# Designing a minibinder against a dihydrofolate reductase family protein

A phenylalanine at the end of a helix is the landmark of this site on the target, a dihydrofolate reductase family protein from Alphaproteobacteria. Side chains of the starting design, a helical minibinder of 92 residues, gather around its ring and the loop that follows it. All structures and binding effects described here are computed predictions, and none comes from experiment.

Target sequence: MAEPPQTAPRIRGYIAASLDGFIATPDGGVEWLAPYQEVEAGYGAFIAEIGTVVLGRTTFEQAMGFGIGWPYPGKRGIVVTSRPLHDPPEDVAAWNGGIPGLAGALRRGGQDGAWAGDAWIVGGAGLQQAFMDIGAIDRLDLFIVPELLGEGIPLFPRSARRHRLRLEGTAALPMGMVRLTYGPVPD

Starting binder sequence: MSFEELLEELVKEYKRFLGMFVFIEEDEELHKRVLKRIIKVARKHLGEEEAFELFEEIFKRFPKPKFYRNFSPRELFEFLLEELEEEERRRR

Predicted complex (target, then binder):
């Protein structure tokens, strides 16, 4: 079987936020998103392009805490943490070599192209911010949900500087959602 | 734990799952896993008919997954329970 031509992996965000810019309630709750699960957001096409998912430790523990196994079948998992993982799924490993090193490795496709496909920075917000702060988010798909949470965990909680982004696309979706696609500003 | 307390816990867990994976509607197997877990937890505390009643209450509060729209809540419960019982038989 012929393999498709290898392209350089992109590092991507794919995330929902309230209209007022929060990804979760202050206690980390995401239950407010549940009514929107029937909106067709193109996840199937998105996830087909992803070969690696990158998670912070808390996000990993939340995902595994449902007791239903690894939720990203066929995808390599990288958990950004300085602590060992206890009995992780087969294709999941810890990374403690820093964000710039990880971003470089992702874009190179790992050792000898073993990390084929794009990389999805699943979250949380701090991890996504860390990639953004070093210019390592190649495409951000942001789903604005028509809710005002009033307070919560910001989509991008802190930044050392301003980051200008280029709008690459928009789409109105059912239930009052809007998809926004951003990329880096070209040099 | 009372029926009502168990229901509220499982509604909360299901709501968290849907929020965590809000756009993962094409992953039928993942949805099936969470529904089976709900049934498994319910059956740990309740008889089969009460577990069904709890399961049915989930779908009074949330839309059924796209892949199971053609199932009544009873049909879906029985389908998933049979799969769970088959899995348990294989482990023995």

That landmark is target Phe66. Every edit is made in the binder, and each variant is compared with the reference, meaning the best design so far.

1. E25K reverses the charge of a residue in the loop after the binder's first helix, where Glu25 only grazes target Gln37 and Glu38. The calculation has no real preference, and the starting design remains the reference. The lysine lies along target Gln37 through Glu40, forming a hydrogen bond to the Glu38 backbone and a salt bridge with Glu40. The cost of ordering and desolvating a flexible side chain may cancel these gains.

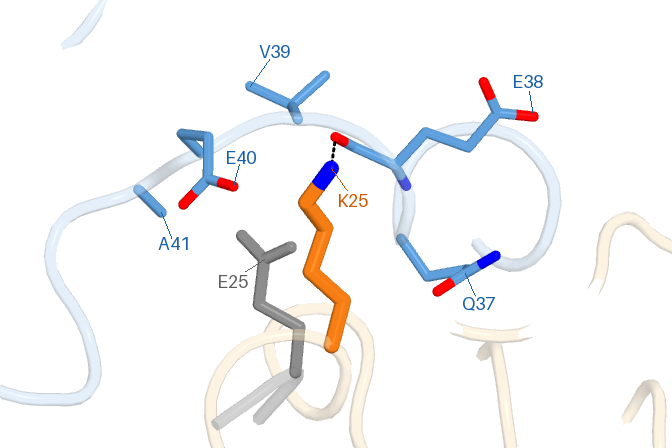
E25K is shown beside target Gln37 through Ala41, with the old side chain in gray, the new one in orange and target residues in blue. Only one of the repeated predictions is pictured each time, with dashes for its possible hydrogen bonds; the description keeps to bonds found in a majority of the models.

2. F17L replaces an aromatic ring in the first helix that rests against target Phe66 and Ile68. The variant is neither favored nor disfavored. Leucine keeps the contact with Phe66 but not Ile68, which also loses binder Leu30 and picks up binder Phe21. The hydrophobic cluster seems able to rearrange around a smaller nonpolar residue.

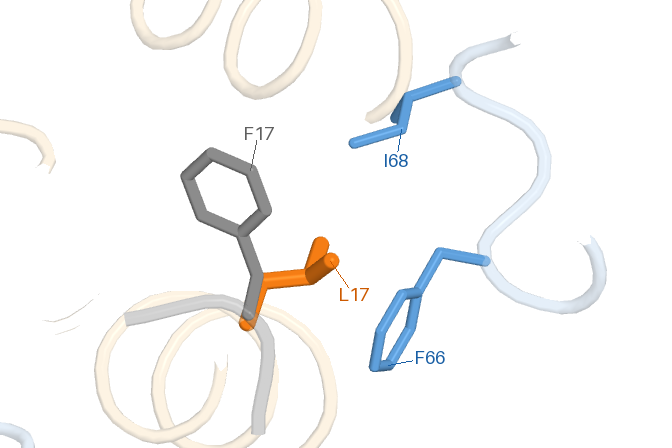
F17L is shown with target Phe66 and Ile68.

3. L30D puts an aspartate in the second helix, where Leu30 sits against target Ile68 and Pro71. The calculation strongly disfavors it. No reliable bound arrangement emerges, so new contacts cannot be read. A likely reason is that a carboxylate on this nonpolar patch would give up water without finding a polar partner.

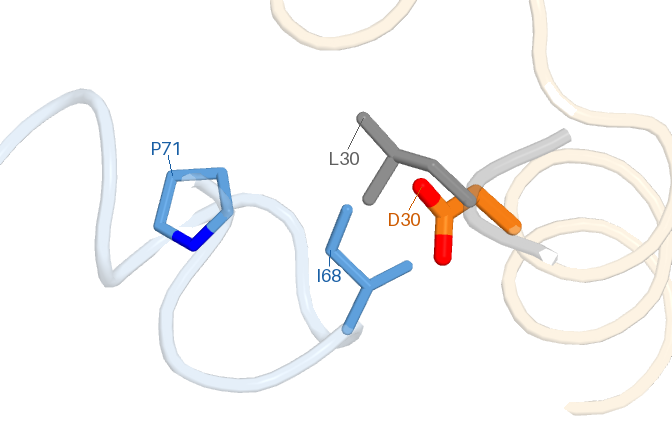
L30D is shown with target Ile68 and Pro71.

4. K15A shortens a first-helix lysine that leans on target Glu31. The result is level with the reference. Alanine still touches Glu31, while binder Phe62 reaches target Ala34 and binder Arg33 loses its hydrogen bond to the backbone of target Trp70. The lysine's length and charge appear to add little.

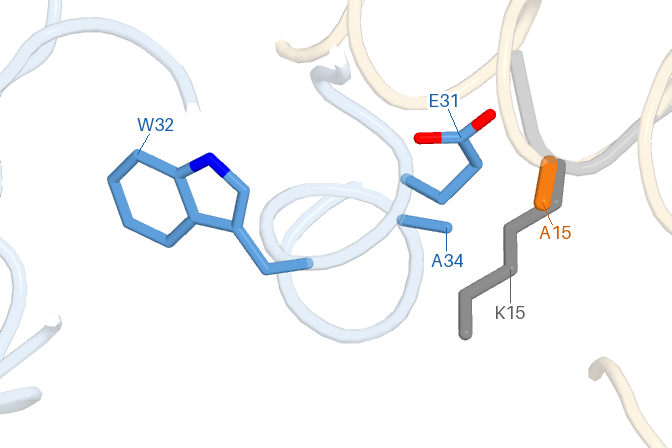
K15A appears beside target Glu31, Trp32 and Ala34.

5. E25M/R37N/E87D changes the loop and the second and fourth helices. Binder Glu25 skims target Gln37 and Glu38, and binder Glu87 has no lasting contact. Binder Arg37 covers target Phe66, Gly67 and Ile68 and hydrogen-bonds to the Phe66 backbone. The calculation is indifferent to the combination. Met25 meets target Ala34 and Gln37, Asn37 keeps the hydrogen bond without the packing, and Asp87 stays out of the interface. Other contacts shift too, including a new salt bridge from binder Lys15 to target Asp27. The edits may each be neutral or may offset one another.

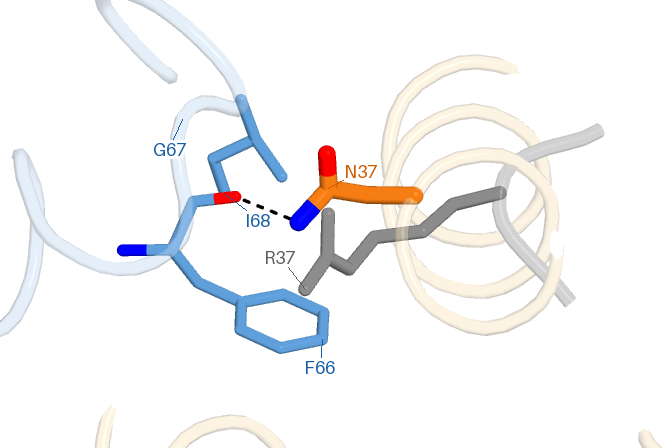
R37N is shown with target Phe66, Gly67 and Ile68.

6. E25Q removes the charge but keeps the shape of the loop glutamate at the fringe of target Gln37 and Glu38. Neither design is clearly favored. Glutamine settles more fully against both residues, which suggests that neither this packing nor the loss of the negative charge counts for much.

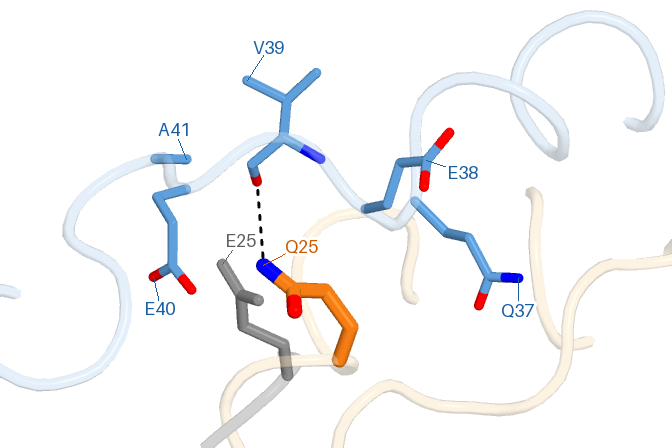
E25Q appears alongside target Gln37 through Ala41.

7. L30E/K66A/R69K alters the leucine that contacts target Ile68 and Pro71, along with two residues in a later binder loop. There Lys66 forms a salt bridge with target Glu40, and Arg69 has no stable partner on the target. The variant is heavily disfavored by the calculation, and its placement is too uncertain to interpret. An acid at position 30 is a plausible cause, given L30D, but its effect cannot be separated from those of the loop edits.

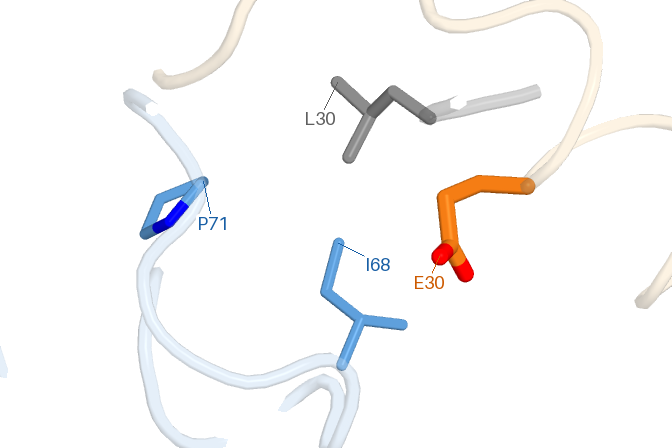
L30E is shown with target Ile68 and Pro71.

8. G19P introduces proline into the first helix, at a glycine that lightly brushes target Val30, Leu33 and Ala34. The calculation disfavors this by a wide margin and yields no dependable complex. Proline lacks the amide hydrogen used in helical hydrogen bonding, so it may distort the helix. Its ring could also crowd the nearby target surface.

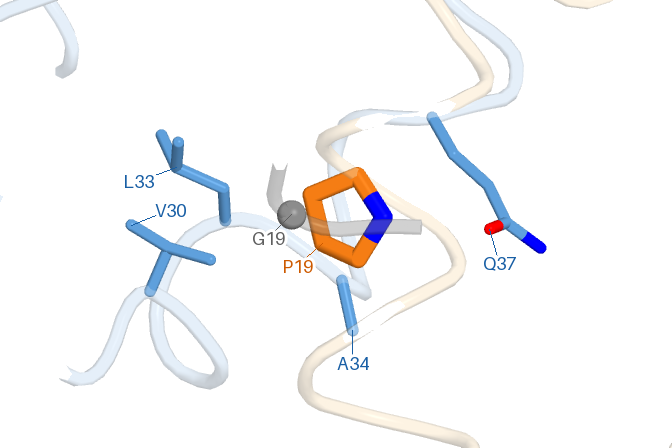
G19P is shown among target Val30, Leu33, Ala34 and Gln37.

9. K15R exchanges the lysine lying against target Glu31 for another positive residue. The computed outcome is essentially unchanged. Arginine touches Glu31 just as lysine and alanine do, so the position appears tolerant of differences in size and charge.

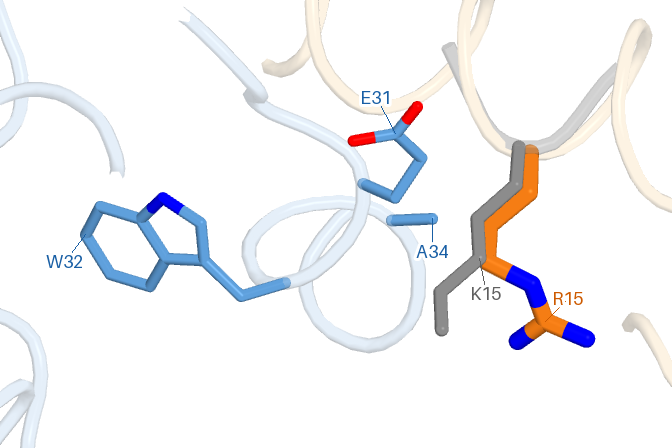
K15R appears beside target Glu31, Trp32 and Ala34.

10. F23A removes a ring in the binder loop that nestles among target Tyr14, Ala41, Tyr43, Phe143 and Met177. This variant is disfavored by the calculation. Of those residues, alanine reaches only Tyr43, and binder Val22 also loses target Tyr36. New contacts elsewhere, including a salt bridge from binder Arg69 to target Glu38, do not compensate. A methyl group probably leaves much of this aromatic pocket empty.

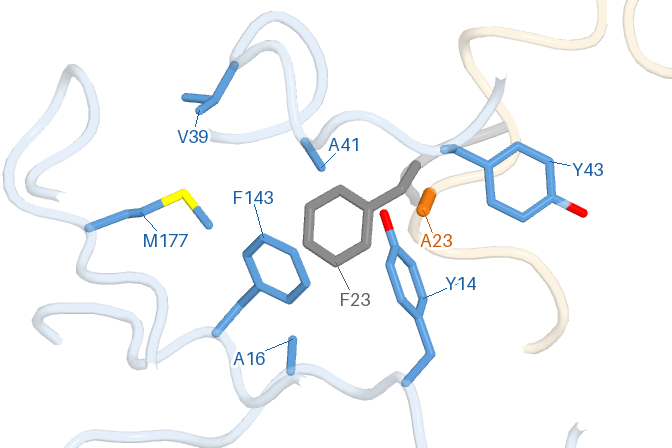
F23A is shown with target residues including Tyr14, Ala41, Tyr43, Phe143 and Met177.

11. F21V/I24L/H31T edits the same loop and the second helix. Binder Phe21 contacts target Phe66 and Pro71, binder Ile24 makes no consistent contact, and binder His31 just reaches target Gln37. The combination is strongly disfavored, with no trustworthy model of the bound state. Valine may be too short to span Phe66 and Pro71, although either of the other edits could contribute.

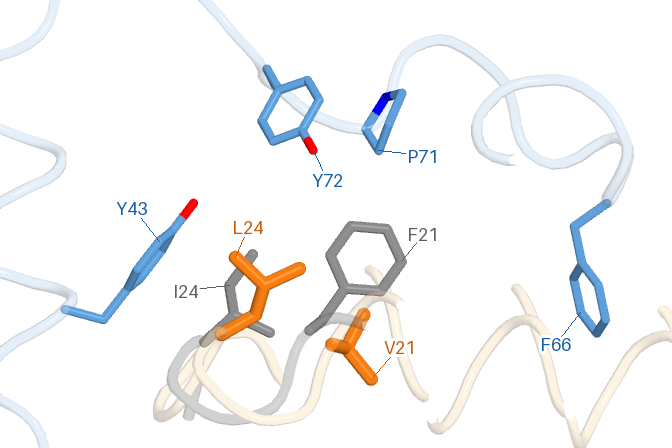
F21V and I24L are shown with target Tyr43, Phe66, Pro71 and Tyr72.

12. L18P replaces a first-helix leucine that lies against target Ala34 and Gln37. The calculation sharply disfavors the edit and cannot place the binder with confidence. As at position 19, proline probably disturbs the helix that leads into the binder's Phe21 to Phe23 segment. The loss of leucine's own packing may add to the cost.

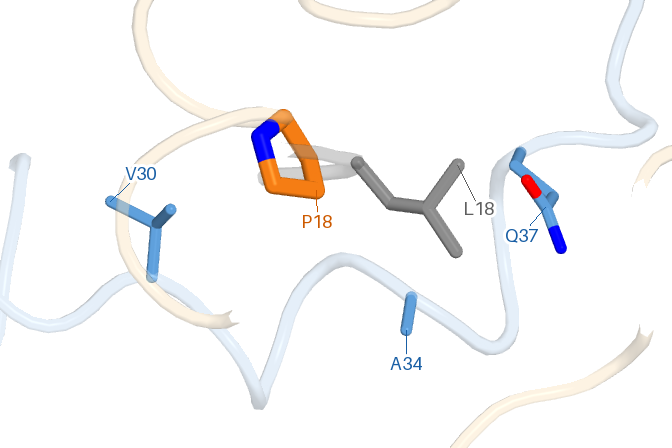
L18P is shown with target Val30, Ala34 and Gln37.

13. E25Y brings an aromatic ring to the loop position where glutamate makes only glancing contact with target Gln37 and Glu38. It is favored by the calculation and becomes the reference. Tyrosine rests on target Ala34 and Gln37. Elsewhere, binder Lys15 forms a salt bridge with target Glu31, and binder Phe23 and Glu26 reach target Ile15 and Ala41 respectively, while binder Arg16 and Leu18 lose some packing. A rigid ring may seat the loop better, but methionine touched the same residues in variant 5 without a net gain, so the contacts alone do not explain the result.

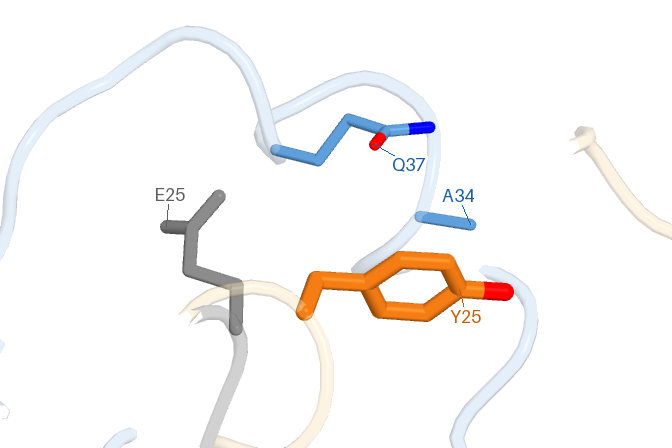
E25Y is shown with target Ala34 and Gln37, with the old binder superimposed on the new pose.

14. I24A, made on the design carrying Tyr25, trims a loop isoleucine that has no persistent contact with the target. The calculation favors it, so the reference now carries I24A/E25Y. Alanine likewise finds no steady partner in this comparison. Binder Lys15 and Arg33 gain packing against target Glu31 and Ile68 respectively, binder Glu26 moves away from the like charge of target Glu40, and binder Lys66 loses hydrogen bonding to target Gln37. The benefit is probably indirect, perhaps through a more comfortable loop conformation.

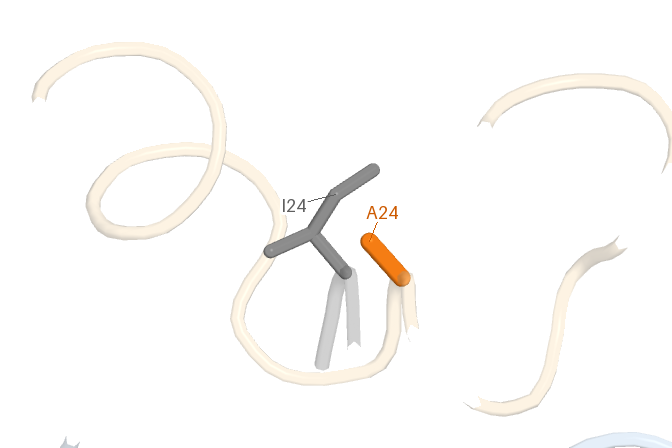
I24A is shown with no target residue near enough to be drawn.

15. E13R/M20F/Y25A changes two first-helix residues and the loop tyrosine. In the current reference, binder Glu13 scarcely reaches target Phe66, binder Met20 lies on target Thr59, Ala63 and Phe66, and binder Tyr25 sits against target Gln37 and Glu38. The combination is favored by the calculation, and all three edits are carried forward. Phe20 contacts target Gln62, Ala63 and Phe66, whereas Arg13 and Ala25 only graze the target. Binder Arg16 gains a salt bridge with target Glu31, and binder Leu18 regains target Ala34. Aromatic packing against Phe66 is an attractive explanation, as is a more positive binder facing an acidic surface, but no variant isolates any of these edits.

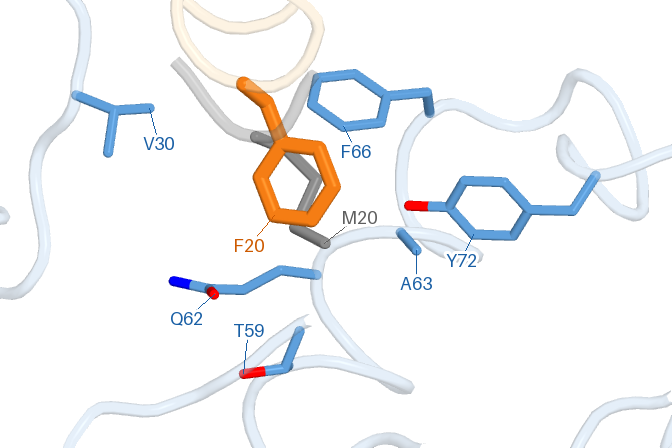
M20F is shown with target residues including Thr59, Gln62, Ala63 and Phe66.

16. P63R replaces a proline in the later binder loop that is in marginal contact with target Glu38. The calculation disfavors the edit, and the reference stands. Arginine lies against Glu38 and forms a salt bridge with it, so the new contacts do not account for the loss. Proline's restraint on the loop backbone may be worth more than the added ion pair.

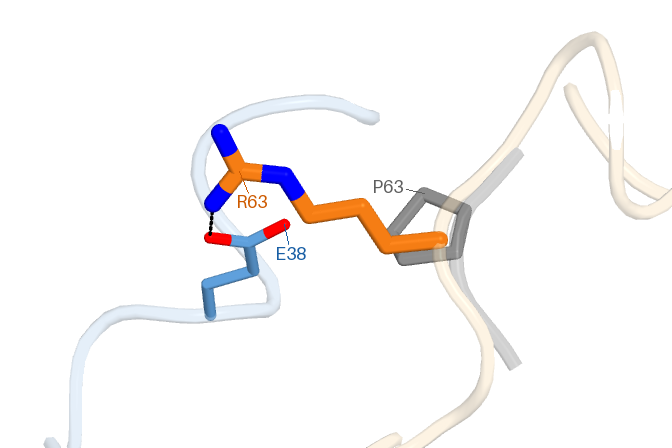
P63R is shown with target Glu38.

The best design overall is variant 15, which differs from the start by E13R/M20F/I24A/E25A. The calculation strongly favors it over the starting design and predicts its interface with confidence.

Final binder sequence: MSFEELLEELVKRYKRFLGFFVFAAEDEELHKRVLKRIIKVARKHLGEEEAFELFEEIFKRFPKPKFYRNFSPRELFEFLLEELEEEERRRR

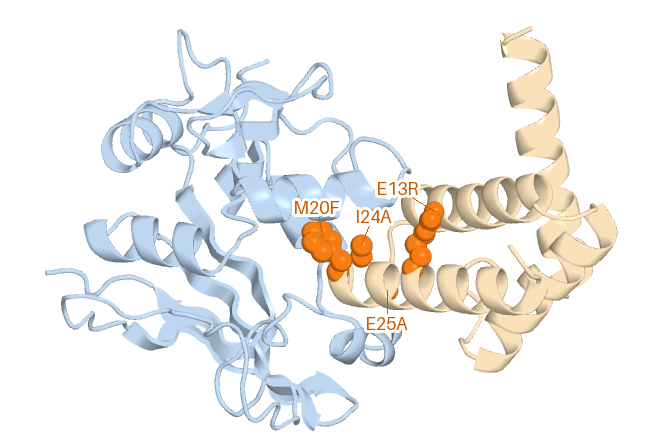
The whole final complex is shown with the target in pale blue, the binder in pale orange and the side chains of E13R/M20F/I24A/E25A as orange spheres.

Against this target, the predictions favor a hydrophobic interface built from the binder's first two helices and the loop between them. Position 23 calls for a large side chain such as phenylalanine, which in the final model sits among target Tyr14, Ile15, Ala16, Ala41, Tyr43 and Phe143. Beside it, binder Val22 covers target Leu33 and Tyr36. Binder Phe17, Phe20 and Phe21 surround target Phe66. Leucine serves about as well at 17, and the evidence for rings at 20 and 21 comes only from combined edits. Position 30 suits a nonpolar residue facing target Ile68 and Pro71, with binder Val34 adding packing and binder Arg33 hydrogen-bonding to the same target loop.

The predictions allow more freedom at the edges. Binder Arg16 and Lys66 pair with target Glu31 and Glu40, but introducing a salt bridge at binder position 25 or 63 brings no computed gain. Position 15 accepts lysine, arginine or alanine. At 25, tyrosine is favored over glutamate, yet the best design does without it. Alanine is favored over isoleucine at 24, and in the final model it touches target Tyr43. The changes to avoid, by these predictions, are an acid at 30, proline at 18 or 19, shrinking Phe23 to alanine, and trading Pro63 for arginine.